# Shaping a minibinder against a bacterial hydrolase

The target is a bacterial alpha/beta fold hydrolase, or possibly one domain of it: MLGLSLGGVVAQWLGIHVPERVDRLVLSNTAAYLGPANQWDRPILELLEAPDMQGTAETFLNNWFPAHMLRGDNEVVEGFRRTLLATRREGVAGSWAAVRDVDQRRTAALIQNPTLVIAGEHDTVTSADHGKELAATVPGARLTVLPTVHMANVEGQTEFLAAVVAFLAEGA

The starting design was an 83-residue minibinder: SFDVRVVEDDDGNVSVVEVSDGDVEVQVYFDPGGMLSFVLNIRADRPLSEDELYRILQEAMDEATERGLPLFLAVVVDRRPRS

This is the structural model for those sequences.
Amino acid sequence: MLGLSLGGVVAQWLGIHVPERVDRLVLSNTAAYLGPANQWDRPILELLEAPDMQGTAETFLNNWFPAHMLRGDNEVVEGFRRTLLATRREGVAGSWAAVRDVDQRRTAALIQNPTLVIAGEHDTVTSADHGKELAATVPGARLTVLPTVHMANVEGQTEFLAAVVAFLAEGA
Amino acid sequence: SFDVRVVEDDDGNVSVVEVSDGDVEVQVYFDPGGMLSFVLNIRADRPLSEDELYRILQEAMDEATERGLPLFLAVVVDRRPRS
Repeated sequence: MLGLSLGGVVAQWLGIHVPERVDRLVLSNTAAYLGPANQWDRPILELLEAPDMQGTAETFLNNWFPAHMLRGDNEVVEGFRRTLLATRREGVAGSWAAVRDVDQRRTAALIQNPTLVIAGEHDTVTSADHGKELAATVPGARLTVLPTVHMANVEGQTEFLAAVVAFLAEGA
Repeated sequence: SFDVRVVEDDDGNVSVVEVSDGDVEVQVYFDPGGMLSFVLNIRADRPLSEDELYRILQEAMDEATERGLPLFLAVVVDRRPRS
């Protein structure tokens, strides 16, 4: 099982609570904890009160991609921009509330599945330190740090796939 | 050599992208309700080689990226090899 960012929080939950549904676990650009919770309340409120998604979309893109991809007419970045602009603010608020309320710092130690943690060296959303702490918490977890921002699978696809596939193939 | 199938909800939003080659089926589930996440589900009737797994994951990620969909991947690998 592979989860990135919020999907990585879900993947951790499955490893904690439903380990029989998981063979191997890959946790990419994620964290066990992104609190304290009060830091999220104002951004959530401002999102719900904003006139449109334009400011929110730019914030996501600036956090997700390196500056060189954000410049010019990058078709990949523009695809993500369209999705963000079309996303309902209530859905984003729900995702941020989930991030606000999650705290798996103690329960991640219960994960018994073989685990690979992937982190982005330049990730400002879920830092390499968050990934290091997660890997230190999950028994026997391995850590791989890629020279990427948040969207490691897009920015560093070759290295990302190589790490994921090598790890998953060990279970075959 | 993968066939690609797209499933849309009643509002025209993409909810599933399915990639398959007969024995191997890859499904990418999206939350059209506005959460920026999706789940990758891989079903295989046989063990997958490294090259096959790489190609499957690459195709799924390329499809999601082409559609501007944030990647929150979940891979399900069949643990029972074919006799």

In the starting model, the binder's first helix lay along a greasy stretch of the target that includes Phe160, Leu161, Val165 and Leu168. A loop then carried binder Pro70 past target Trp64 and Phe80, and the fifth strand made backbone hydrogen bonds with the target's N-terminus.

All structures and outcomes here are computed: a structure prediction model judged each interface, and nothing was measured in an assay. Each variant was built on the best design so far and compared with it.

## The fifth strand and its flanking loops

The first variant, Leu71Ala + Val75Ile, was predicted to be tolerated. Position 71 only grazed target Leu4, whether as leucine or alanine. Val75 had touched target Leu2 and shared a backbone hydrogen bond with Met1, while isoleucine simply rested against Met1. With no overall gain, the starting design stayed.

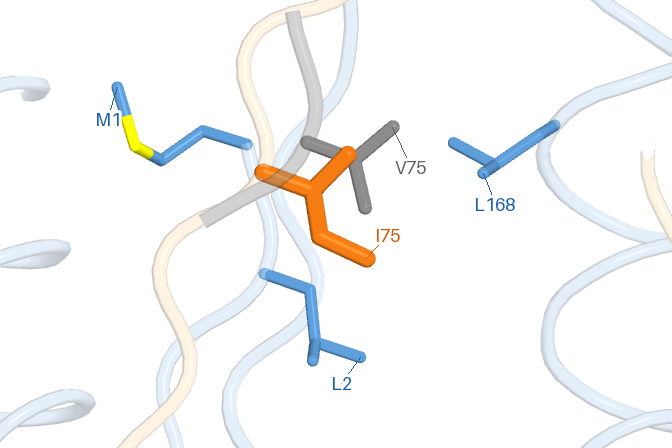
Val75Ile near target Met1, Leu2 and Leu168, with the old side chain in gray, the new one in orange and target residues in blue. Each close-up shows one of several predicted models, with close polar atoms joined by dashes; the text follows the consensus of the predictions, so the two can differ.

Phe72Ala + Arg79Lys was predicted to be advantageous and became the best design so far. Phe72 had leaned on target Leu4, whereas alanine made a backbone hydrogen bond with it. Lys79 gave up the arginine's salt bridge to target Asp23, but binder Pro70 reached target Met151 and binder Leu71 reached target Leu2. Removing the ring may have let the backbones approach, although neither swap was tried alone.

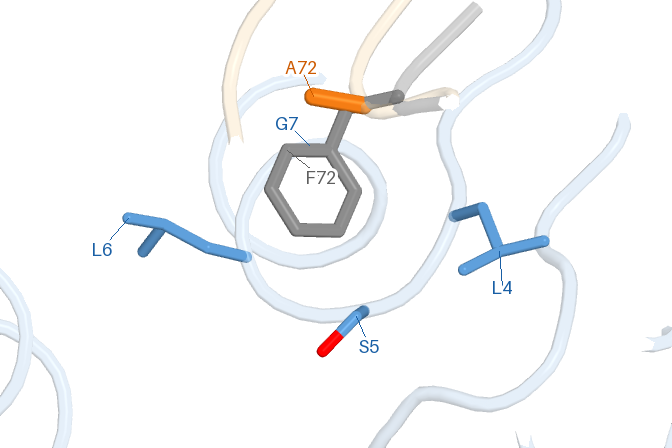
Phe72Ala beside target Leu4, Ser5, Leu6 and Gly7.

## The first helix

For Leu57Pro + Gln58Ser + Thr65Leu, the prediction was severely damaging. Leu57 had been marginal at the interface, Gln58 had rested on target Leu161, and Thr65 on target Val76 and Val154. The variant could not be placed with confidence, leaving no new contacts to read. Proline lacks the amide hydrogen that a helix needs, so it is a likely culprit, but the other swaps may have contributed.

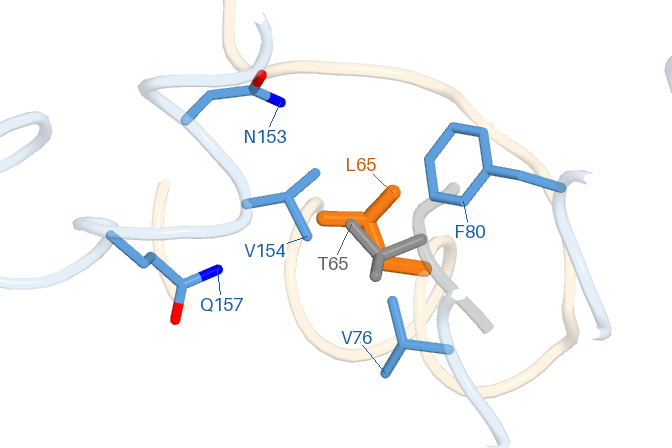
Thr65Leu, laid onto the earlier design's pose, near target Val76, Phe80, Asn153, Val154 and Gln157.

## Where the strands meet

Gly33Asp + Leu73His + Asp78Glu came out as advantageous in the prediction and was carried forward. The binder shifted position. Leu73 had touched target Met1, but histidine settled among target Ser5, Asn29 and His150 and made a backbone hydrogen bond with Ser28. Its polar ring plausibly suits those neighbors.

Binder Val75 now paired with target Val26, while backbone bonds to target Leu2 and Leu4 disappeared. Glu78 formed a salt bridge with target Arg21, where the shorter aspartate had held no steady contact. Asp33, like the glycine before it, only brushed the target. The gain belongs to the three swaps together.

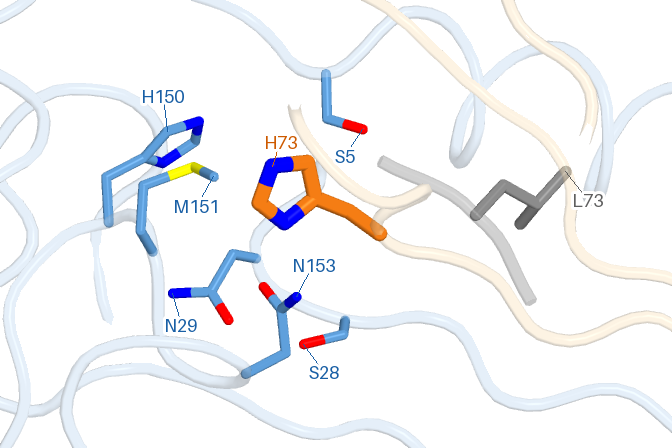
Leu73His among target Ser5, Ser28, Asn29, His150, Met151 and Asn153, with the old binder laid onto the new pose.

## The loop before the fourth strand

Phe38Ser, a single swap, was predicted to be advantageous and was kept. Both residues merely skimmed target Gly7, so the contacts do not explain the result. A small polar residue may suit this loop better than a large ring with little to lie against.

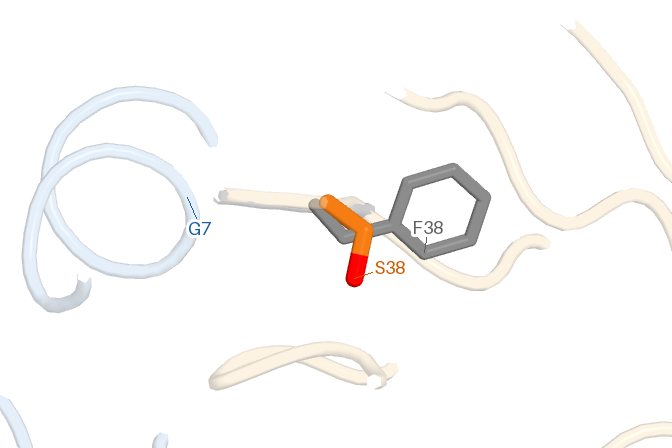
Phe38Ser next to target Gly7.

Met35Pro + Leu36Glu was also predicted to be advantageous, making it the best design so far. Met35 had touched target Ser95, and Leu36 had sat against target Phe60, Trp64 and Leu84. Now proline covered Phe60, Leu84 and Val92.

Glu36 hydrogen-bonded to target Trp64, His150 and the backbone of Leu4, while its own backbone paired with target Leu6 and Gly7. The two swaps seem to have divided the work: proline took over the greasy patch, and glutamate supplied acceptors for nearby hydrogen-bond donors.

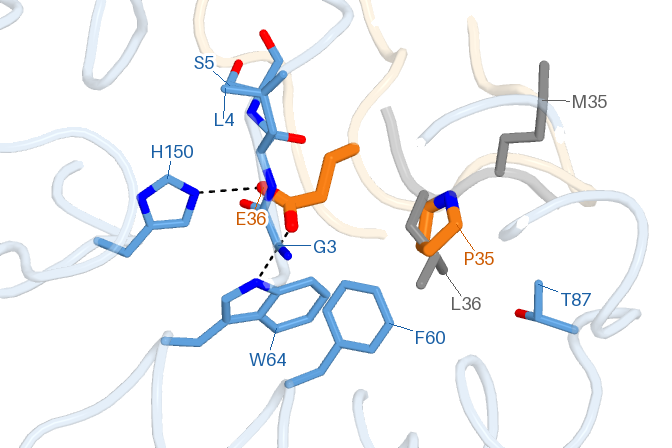
Leu36Glu and Met35Pro with target Gly3, Leu4, Ser5, Phe60, Trp64, Thr87 and His150.

The model predicted Ser37Pro + Ser38Gly to be damaging. Ser37 had rested on target Leu6, while proline touched Ser5 and made a backbone hydrogen bond with Gly7. Position 38 stayed peripheral. Nearby, binder Asp33 lost its backbone bond to target Val92, and binder Glu36 lost its backbone bond to target Leu6. The variant was dropped.

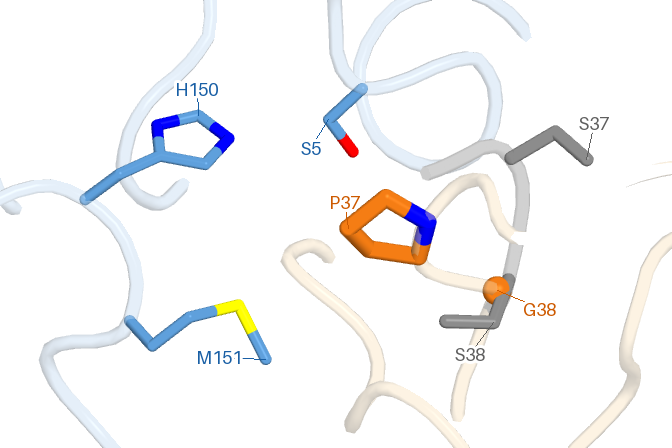
Ser37Pro and Ser38Gly near target Ser5, His150 and Met151, with the old binder laid onto the new pose.

Ser37Pro alone was likewise predicted to be damaging. Proline made only glancing contacts in place of serine's contact with target Leu6, and the same backbone bonds from binder Asp33 and Glu36 vanished. The glycine was therefore not needed for the setback. Proline's restricted backbone probably pulled its neighbors out of line.

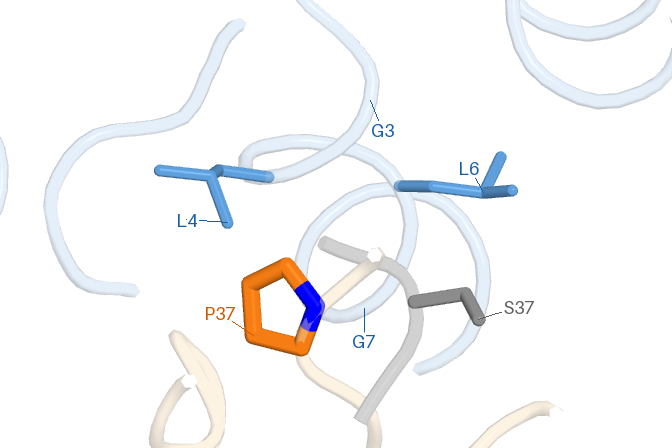
Ser37Pro beside target Gly3, Leu4, Leu6 and Gly7.

## Across the helix, loops and strands

Gln58Leu + Met61Arg + Lys79Phe was predicted to be highly damaging, and the model found no reliable placement for it. Gln58 had touched target Leu161, and Met61 had covered both Phe160 and Leu161. Lys79 had by now settled along target Glu20, Arg21 and Val22. Putting a charge on the greasy patch and an aromatic ring beside charged residues could both be costly, but their effects cannot be separated.

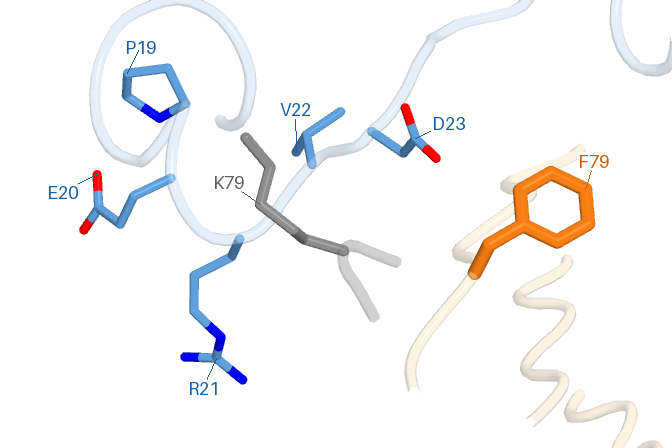
Lys79Phe, laid onto the earlier design's pose, near target Pro19, Glu20, Arg21, Val22 and Asp23.

With Pro35Phe + Glu36Leu + His73Gln, the predicted effect was damaging. Phe35 kept only target Val92 from the proline's patch. Leu36 touched target Phe60 and Trp64 but made none of the glutamate's hydrogen bonds. Gln73 preserved the backbone bond to target Ser28 yet lost His150 and Met151. Binder Asp33 also lost its backbone bond to target Val92 and a salt bridge it had acquired with Arg88. Greasier loop residues apparently could not make up for the lost network.

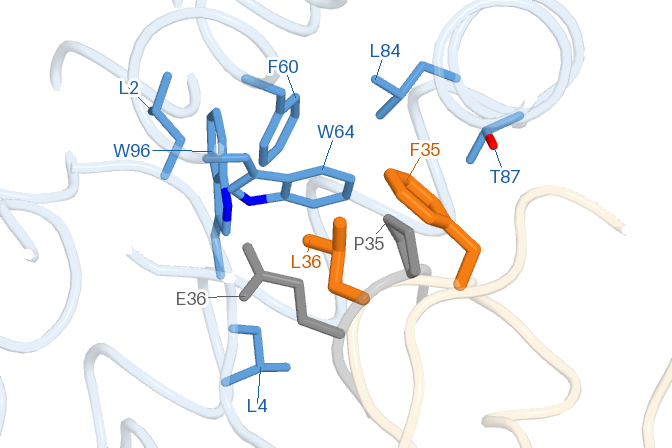
Glu36Leu and Pro35Phe with target Leu2, Leu4, Phe60, Trp64, Leu84, Thr87 and Trp96.

Glu50Asn + Gly68Lys + Val76Leu was predicted to be strongly damaging. Asn50 kept the glutamate's contact with target Val165 but lost Ala169. Lys68 retained the glycine's backbone bond to target Thr83 and added a contact with Gly79. Leu76 still touched target Val22 but traded Leu25 for Met1. Binder Leu53, Leu71 and His73 each lost a contact too. This suggests a widely disturbed fit, though these modest changes do not fully explain so large a drop.

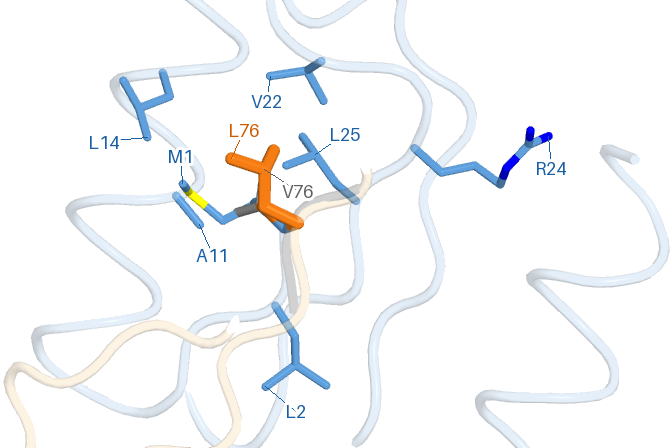
Val76Leu among target Met1, Leu2, Ala11, Leu14, Val22, Arg24 and Leu25.

Val75Ile, now alone and in the shifted pose, was predicted to be tolerated. Isoleucine kept valine's side-chain contact and backbone bond with target Val26 and also reached Phe160 and Val164. The additional contact brought no clear benefit, so valine stayed.

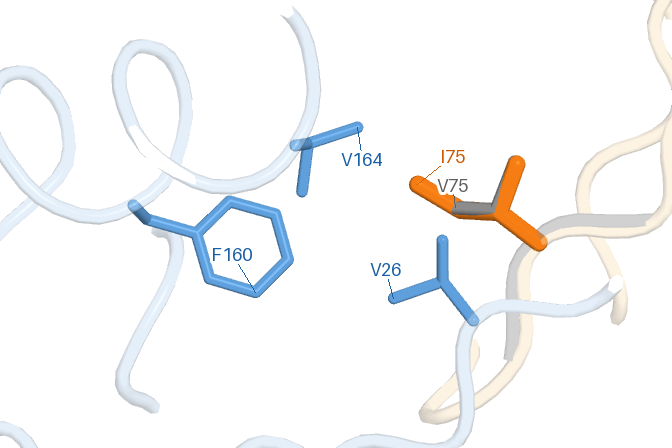
Val75Ile against target Val26, Phe160 and Val164.

The pair Glu36Gln + Tyr54Asp was predicted to be damaging. Glutamine is nearly the same shape as glutamate, yet it lost the hydrogen bonds and hovered at the target's surface. Asp54 only grazed target Leu161 and Val165, which the tyrosine had covered. Binder Asp33 again lost its hold on target Arg88 and Val92. The missing charge at 36 and the missing ring at 54 are both plausible causes.

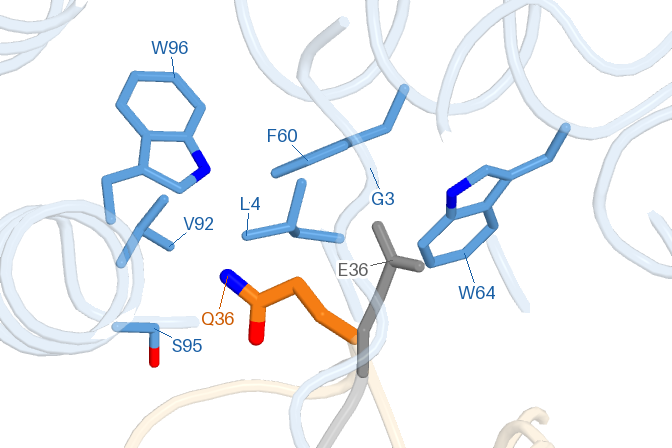
Glu36Gln near target Gly3, Leu4, Phe60, Trp64, Val92, Ser95 and Trp96.

## The fourth strand and the helix face

Val39Ile was predicted to be neutral and was not kept. Both branched side chains lay against target Gly7 and Val10, so the added carbon found no new partner.

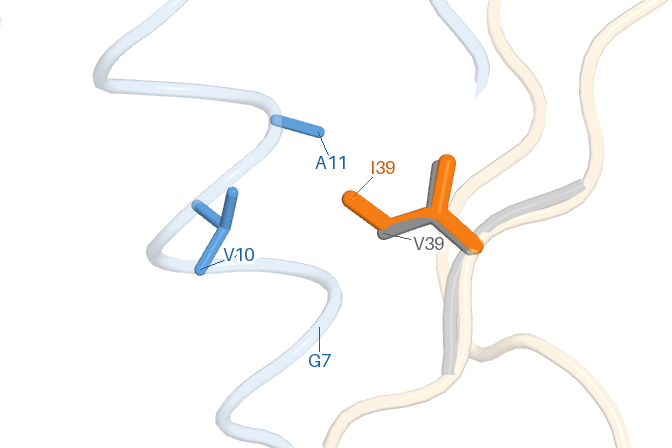
Val39Ile beside target Gly7, Val10 and Ala11.

Leu53Tyr was predicted to be tolerated, and leucine remained. Tyrosine covered the same target residues, Val165, Leu168 and Ala169, suggesting that this spot accepts a ring without rewarding it.

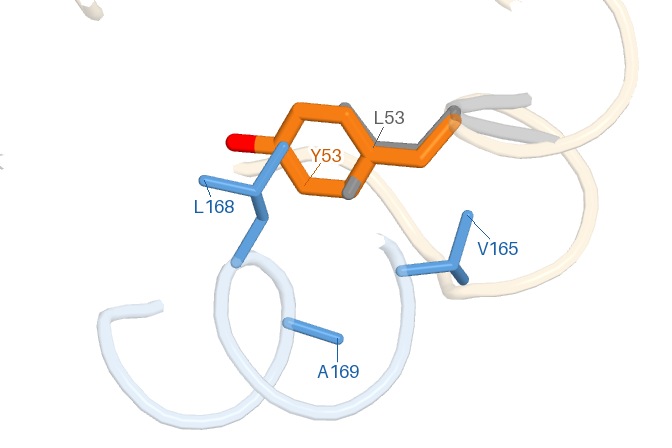
Leu53Tyr against target Val165, Leu168 and Ala169.

## The resulting design

The best design overall carried Gly33Asp + Met35Pro + Leu36Glu + Phe38Ser + Phe72Ala + Leu73His + Asp78Glu + Arg79Lys. It was predicted to be far better than the start, with a confidently modelled interface.

Its sequence was: SFDVRVVEDDDGNVSVVEVSDGDVEVQVYFDPDGPESSVLNIRADRPLSEDELYRILQEAMDEATERGLPLAHAVVVEKRPRS

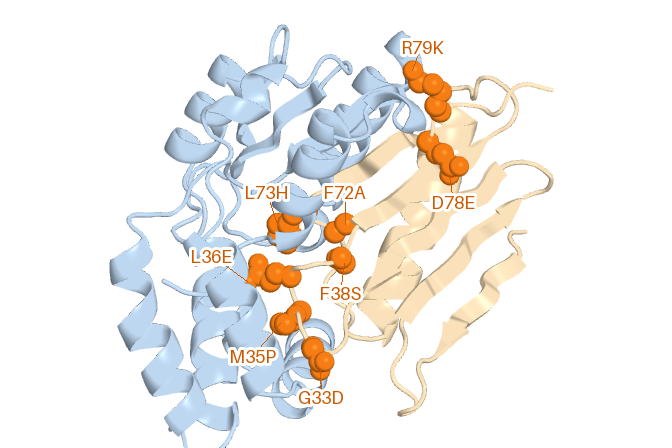
The whole final complex, with the target in pale blue, the binder in pale orange and side chains that differ from the start as orange spheres.

## What this target wants

The predictions favor a binder loop with proline at 35 over target Phe60, Leu84 and Val92, and glutamate at 36 bonded to target Trp64, His150 and the Leu4 backbone. Around that pair, they favor Asp33 facing target Arg88 and serine at 37 and 38.

They also favor backbone pairing along the target's strand, through binder His73, Val75, Val77 and Lys79, with the histidine beside target His150 and Met151 and valine at 76. On the helix, Leu53, Tyr54 and Met61 supply hydrophobic cover for the target's patch from Phe160 to Ala169. Extra bulk at 39, 53 or 75 brought no predicted gain.

The clearest thing to avoid is proline at 37. Proline within the helix, charges at 54 or 61, phenylalanine at 79 and replacement of Glu36 also look risky, though each was tried only alongside other swaps.